Researcher: What is the target, and where is its site?

Modeller: It is the antitoxin of a toxin-antitoxin system from Eubacteriales, an Xre family protein, and the sequence may cover just one domain. The site spans two stretches of helix and loop, one near the N terminus and one past the middle of the chain. Every structure and outcome here is computed, and none comes from an experiment.

Researcher: The target sequence is: MTDGAALRDWIKSRGFTLKYVSGCLGITPQGLWKKLDGETEFKASEIATFVATLGMSTQVRDTIFFKQNVELKSTNKIEED

The starting antibody Fv is: VH: QVQLQQSDAELVKPGASVKISCKASGYTFTGFYMHWAKQKPEQGLEWIGYIDPDEGDTKYNEKFKGKATLTADKSSSTAYMQLNSLTSEDSAVYFCKRNHKGHWGQGTTLTVSS VL: DIQMTQSPASLSVSVGETVTITCRASENILNELAWYQQKQGKSPQLLVYAASRLNDGVPSRFSGSGSGTQYSLKINSLQSEDFGSYYCQHELNLPYTFGGGTRLEIK

A model of the two together, with the target as the first chain:
Amino acid sequence: MTDGAALRDWIKSRGFTLKYVSGCLGITPQGLWKKLDGETEFKASEIATFVATLGMSTQVRDTIFFKQNVELKSTNKIEED
Amino acid sequence: QVQLQQSDAELVKPGASVKISCKASGYTFTGFYMHWAKQKPEQGLEWIGYIDPDEGDTKYNEKFKGKATLTADKSSSTAYMQLNSLTSEDSAVYFCKRNHKGHWGQGTTLTVSS
Amino acid sequence: DIQMTQSPASLSVSVGETVTITCRASENILNELAWYQQKQGKSPQLLVYAASRLNDGVPSRFSGSGSGTQYSLKINSLQSEDFGSYYCQHELNLPYTFGGGTRLEIK
């Protein structure tokens, strides 16, 4: 469900460290790594934190957490050079 | 309260280098990338690059690769930008910024005069 | 690189008027857009992020809207402290380019 690679890229491009993001989610950095790797799922409250606290647009939220977004990867780049 | 305090204005000659500092306080310095921007009076704002102050990783706007070098010292909570081989085109106000919630330093004016 | 085209470049308006400033992106930026206000001699201040979300402490007379490639900042019932320059910036991918700016002046 979650596109972990796209989420890592978004976090970097927005200028957050993984350490900071894990703190905002109320989890350990190791817990965040497991969620990014797909071992565990993000809770609804954690997804809401990306929007409310970390400033993610709802369009990016939907493409990362709720559907594989061919449009996001094929027409707009998240990763840098 | 989040504060980004930049070093004082600089007047330098062409060909020199300058190092602008940005001291952070009021937040966990290593939790956020530090961004830098350039503003010329009639040309608006340009994004220069960012640094991860914990690990030192950097990304640059292609326009500023080779011109700007970003570093950080996490023990002093200070980010630095060095500008090399200065020309009059480098005369501008330079800002450090933390993207989250839009915190900016007060700006450092660089004047490169012949 | 994603180009941001901002219009108008300047406006002369009176207190109490409603103003709309626009920003067009050369590609879809998925609402990853910020609006900044800069008063003369000061640093920019964040007004809006994610196209439509007001930053903490920003008066409700400011609003952002848009999607895809077209975005707007609206100022209802303009106040004397609102004069200055306004910039958009996309935040989708590097480089994070700014619009050319809009100078808002007293008529």

I call its heavy chain HC and its light chain LC, numbering each sequentially. What does HC H100→V do in CDR-H3?

Modeller: It ranks level with the starting design, which remains the incumbent. The start has no reliable placement on the target, and trading a polar ring for a branched hydrophobic group does not supply one.

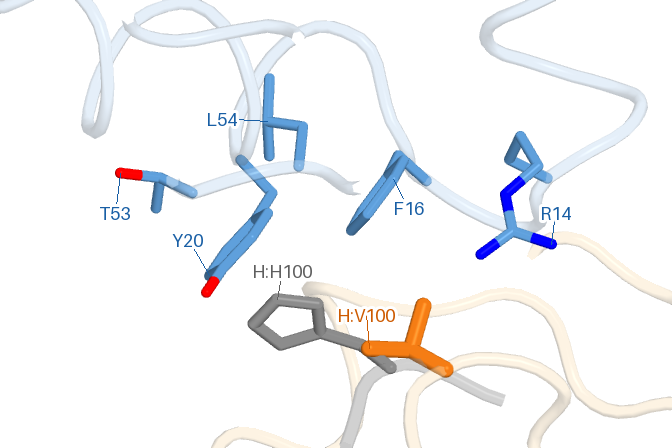
HC H100→V near target R14, F16 and Y20, with the old side chain gray, the new one orange and target residues blue. Only one of the repeated predictions is pictured each time, with dashes for its possible hydrogen bonds; the discussion ignores those that don't recur across predictions.

Researcher: What about LC R53→F in CDR-L2?

Modeller: Predicted affinity hardly moves. An aromatic ring replaces a positive charge, but the docking is uncertain with either, so I cannot assign contacts.

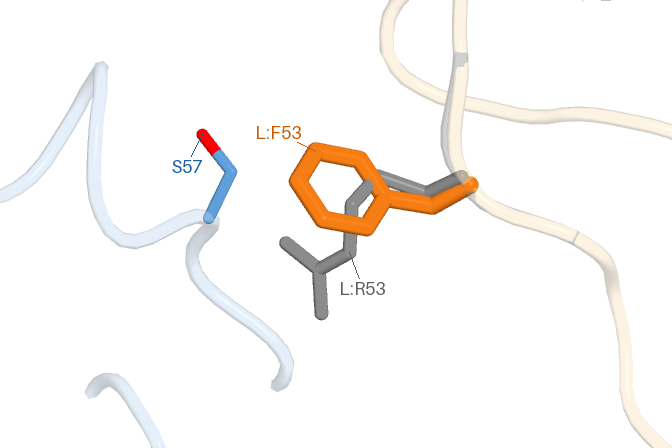
LC R53→F near target S57, with the old binder overlaid on the new pose.

Researcher: And LC N28→S in CDR-L1?

Modeller: The ranking is much the same. Serine is shorter and still polar, a mild swap that leaves the antibody without a settled position.

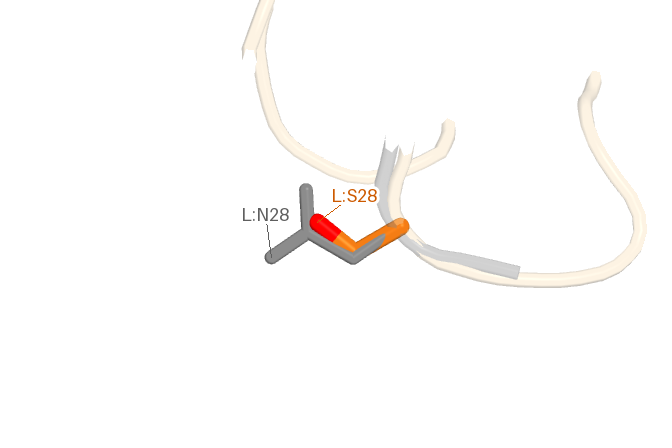
LC N28→S, with the old binder overlaid on the new pose and no target residue close enough to draw.

Researcher: In the same loop, how does LC L30→N fare?

Modeller: It is predicted to leave binding essentially unchanged. The amide offers hydrogen bonds that leucine's side chain cannot make, but no dependable partner emerges.

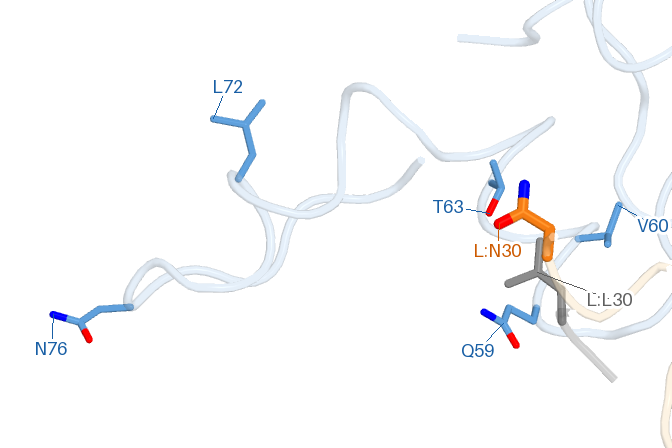
LC L30→N near target Q59, V60 and T63.

Researcher: What happens with LC R53→G?

Modeller: This variant ties with the incumbent, more or less. Removing the side chain matters as little as making it aromatic, and the placement stays unresolved.

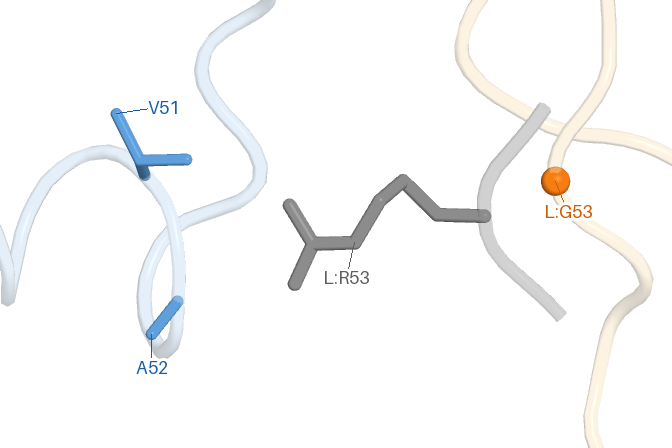
LC R53→G near target V51 and A52.

Researcher: How about LC L94→K in CDR-L3?

Modeller: Predicted affinity holds steady. Lysine brings a flexible, charged arm in place of a hydrophobic one, without giving the complex a trustworthy arrangement.

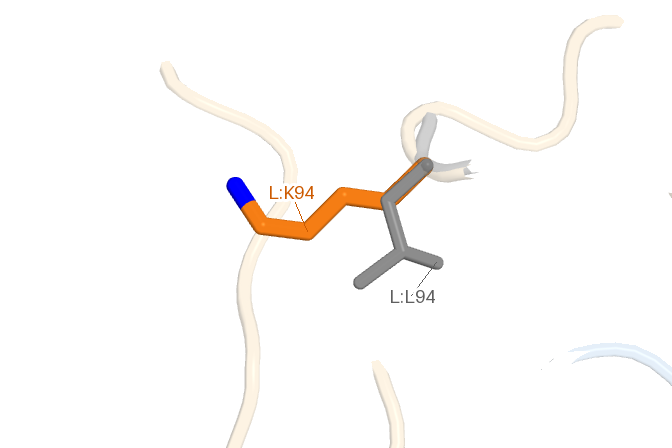
LC L94→K, with the old binder overlaid on the new pose and no target residue within drawing range.

Researcher: What does LC L30→R give?

Modeller: It ranks about where the incumbent does. Hydrophobic, neutral polar and positive side chains at this position all leave the docking in doubt.

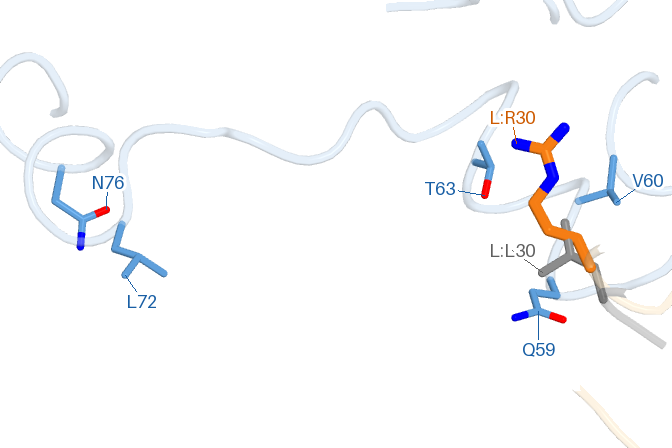
LC L30→R near target Q59, V60 and T63.

Researcher: And LC N93→Q in CDR-L3?

Modeller: The swap is predicted to have little effect on the complex. It extends the amide by a methylene group, and neither length yields contacts I can trust.

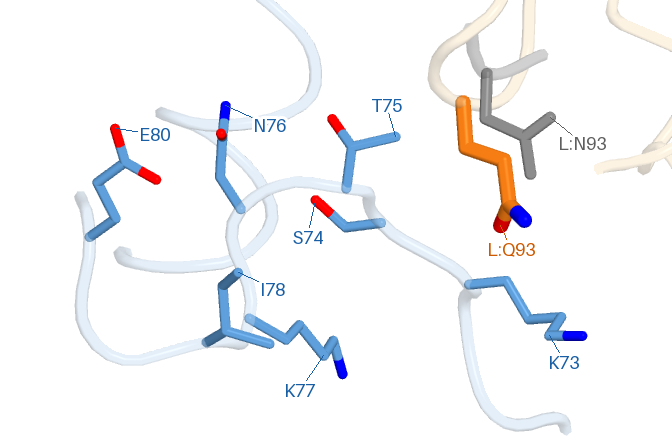
LC N93→Q near target residues K73 through I78 and E80.

Researcher: What about HC F32→D in CDR-H1?

Modeller: That variant ranks worse and is dropped. Replacing an aromatic ring with a small acid could cost packing within the loop or against the target. Neither version docks reliably, so contacts cannot confirm this.

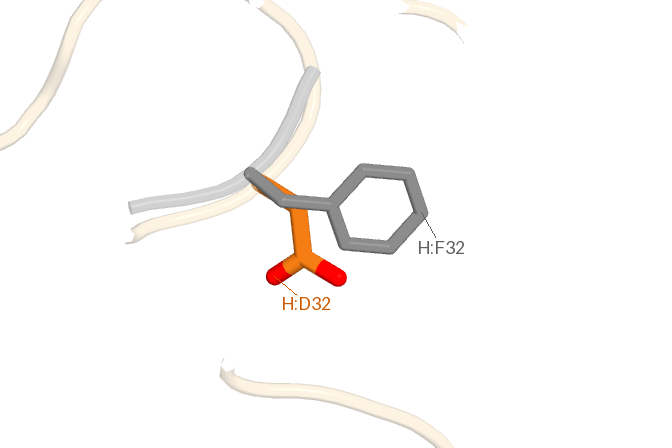
HC F32→D, with the old binder overlaid on the new pose and no target residue near enough to show.

Researcher: How does LC Y49→K do, in the framework?

Modeller: It is predicted to diminish binding, so the tyrosine stays. This position borders CDR-L2, where a ring may help support neighboring loops. That is only an inference, since both placements are uncertain.

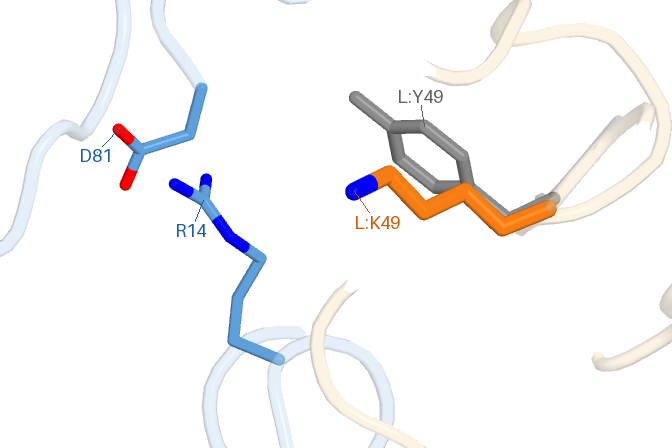
LC Y49→K near target R14 and D81, with the old binder overlaid on the new pose.

Researcher: What comes of LC E32→Y in CDR-L1?

Modeller: There is no appreciable change in rank. Exchanging a negative charge for a large phenol ring still leaves the way the proteins meet undefined.

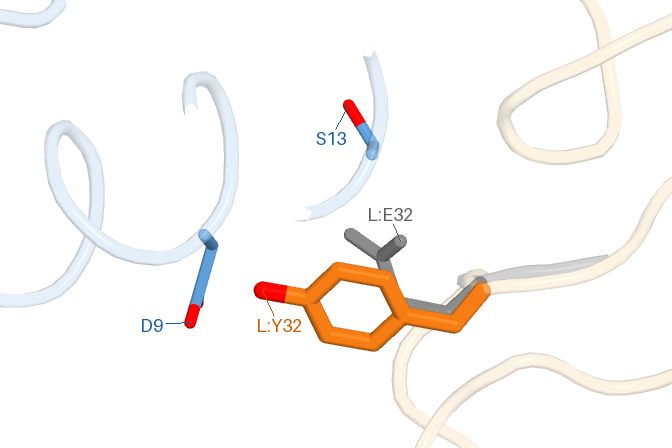
LC E32→Y near target D9 and S13, with the old binder overlaid on the new pose.

Researcher: And LC L92→N in CDR-L3?

Modeller: Predicted affinity stays roughly flat. The side chain becomes polar at a similar size, with no credible contacts before or after. The starting design is still the incumbent.

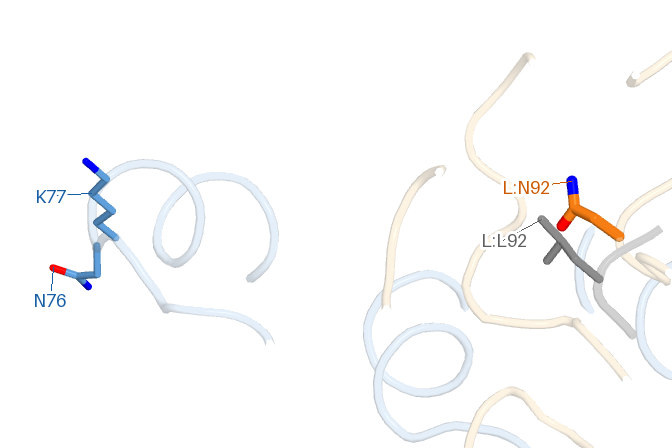
LC L92→N near target N76 and K77.

Researcher: What does HC Y33→S do in CDR-H1?

Modeller: It is predicted to boost binding greatly, and this variant becomes the incumbent. With tyrosine there is no dependable placement. With serine, the residue rests against target G15, and their backbones form a hydrogen bond.

Tyrosine has the same backbone groups, so the likely difference is room. Glycine has no side chain, which lets a partner come right up to the target's main chain. A bulky ring may obstruct that approach where a small serine allows it.

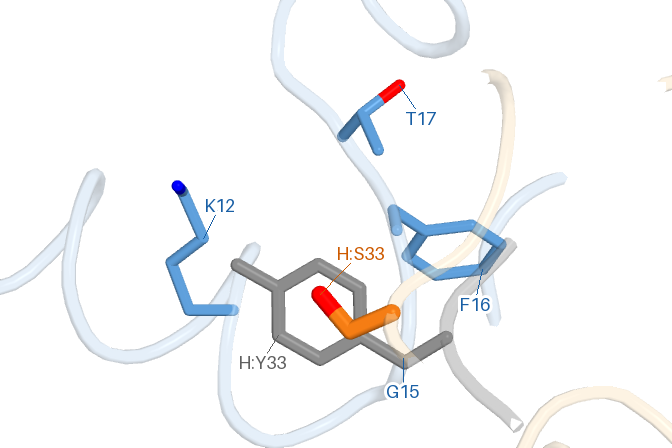
HC Y33→S near target K12, G15, F16 and T17.

Researcher: With that swap carried forward, what about HC Y50→S in CDR-H2?

Modeller: Predicted affinity rises sharply, making this the new incumbent. The tyrosine lies against target K12, whereas the serine keeps no consistent contact with the target. The antibody shifts, and HC E55 and HC D57 lose their salt bridges to target K12.

In exchange, the light chain gains contacts. LC L30 meets target T63, LC E32 settles against target W10, and LC E91 forms a backbone hydrogen bond with target S13. I infer that the ring holds the antibody in a less favorable orientation. Exposed salt bridges compete with water, so giving them up for a broader fit can be worthwhile.

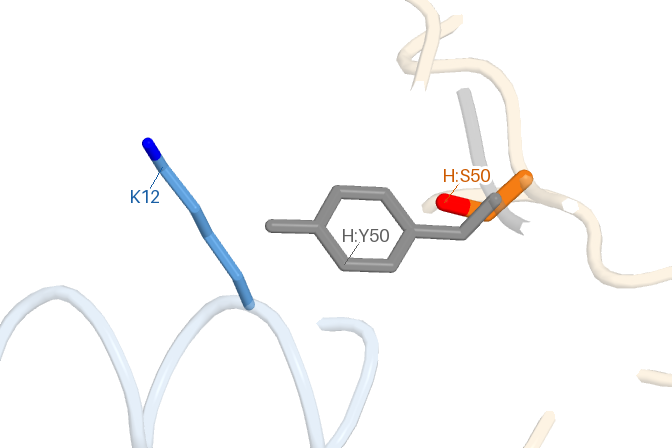
HC Y50→S near target K12.

Researcher: On the design with both serines, how does LC R53→H fare?

Modeller: It is predicted to destabilize the complex severely, so the incumbent keeps its arginine. That side chain hydrogen-bonds to the backbone of target V51, while histidine makes no lasting contact. Histidine is shorter and mostly uncharged, and probably cannot reach the same spot.

Phenylalanine and glycine at this position make little difference in the starting design, presumably because it has no settled interface to lose. A neutral result in an undocked design is weak evidence that a residue is dispensable.

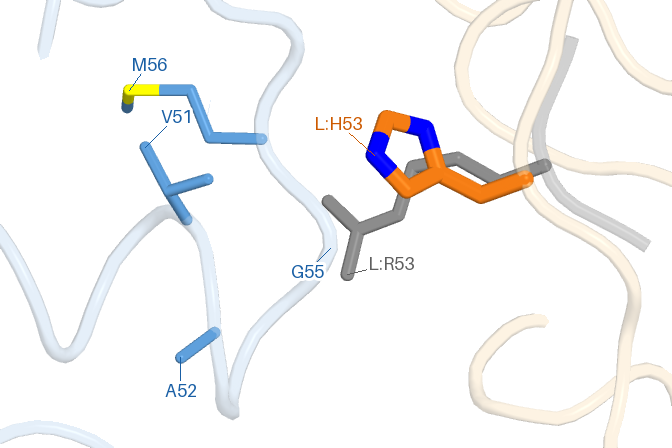
LC R53→H near target V51, A52, G55 and M56.

Researcher: What about LC Y96→L in CDR-L3?

Modeller: The variant ranks better and takes over as the incumbent. Tyrosine only grazes target S13, while leucine sits snugly against it. Elsewhere, HC D52 comes into contact with target T17. The smaller, branched side chain may let the surfaces close more neatly, including on the heavy-chain side.

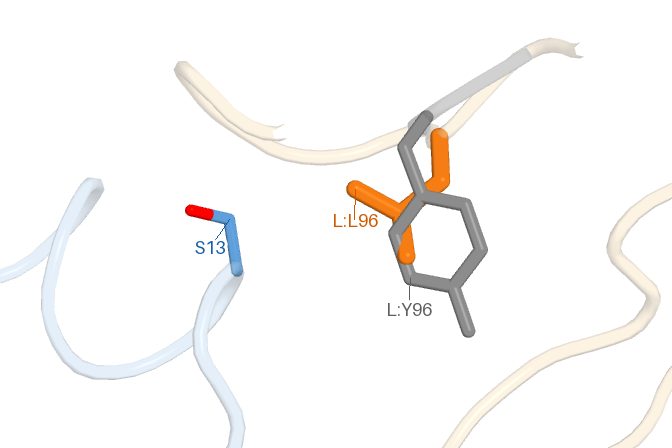
LC Y96→L near target S13.

Researcher: Which design comes out best overall?

Modeller: The one carrying HC Y33→S, HC Y50→S and LC Y96→L. It ranks far better than the start, and its interface is predicted with confidence.

Its sequence is: VH: QVQLQQSDAELVKPGASVKISCKASGYTFTGFSMHWAKQKPEQGLEWIGSIDPDEGDTKYNEKFKGKATLTADKSSSTAYMQLNSLTSEDSAVYFCKRNHKGHWGQGTTLTVSS VL: DIQMTQSPASLSVSVGETVTITCRASENILNELAWYQQKQGKSPQLLVYAASRLNDGVPSRFSGSGSGTQYSLKINSLQSEDFGSYYCQHELNLPLTFGGGTRLEIK

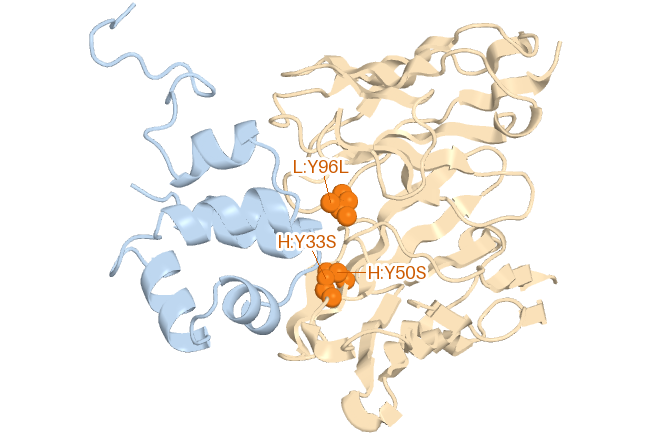
The whole final complex, with the target pale blue, the binder pale orange and side chains that differ from the start as orange spheres.

Researcher: So what does this target want from a binder?

Modeller: The predictions favor a close approach to the target's stretch from K12 to T17, with much of the hydrogen bonding going to its main chain. HC S33 bonds to target G15 through both backbone and side chain, and the backbones of HC T30 and HC G31 bond to target T17. HC N99 and the backbones of LC E91 and LC L92 bond to target S13. Small side chains at HC 33 and HC 50, and a medium hydrophobic one at LC 96, appear to make room for this.

Around that center, the modelled interface pairs rings with rings and acids with bases. HC F32 lies against target F16 and Y20, with HC H100 also on target F16. LC E32 and LC E91 form salt bridges with target R14, as HC D54 does with target K19. LC E32 also hydrogen-bonds to target W10 and S57. On the other stretch, LC L30 covers target Q59, V60 and T63, and LC R53 reaches the backbone of target V51. Most of these preferences are read from the final structure, without a swap in a docked design to test them.

Researcher: And what should a design avoid?

Modeller: The predictions disfavor tyrosine at HC 33, HC 50 and LC 96, but they do not favor removing rings everywhere: aspartate at HC 32 and lysine at LC 49 both rank worse in the starting design. They also argue against histidine at LC 53, where a long hydrogen-bond donor seems necessary. HC K59 sits near the like charge of target K12, a possible liability that no variant tests. Overall, they favor clearing bulk where the backbones need to meet, while keeping the aromatic and charged side chains that reach the surrounding surface.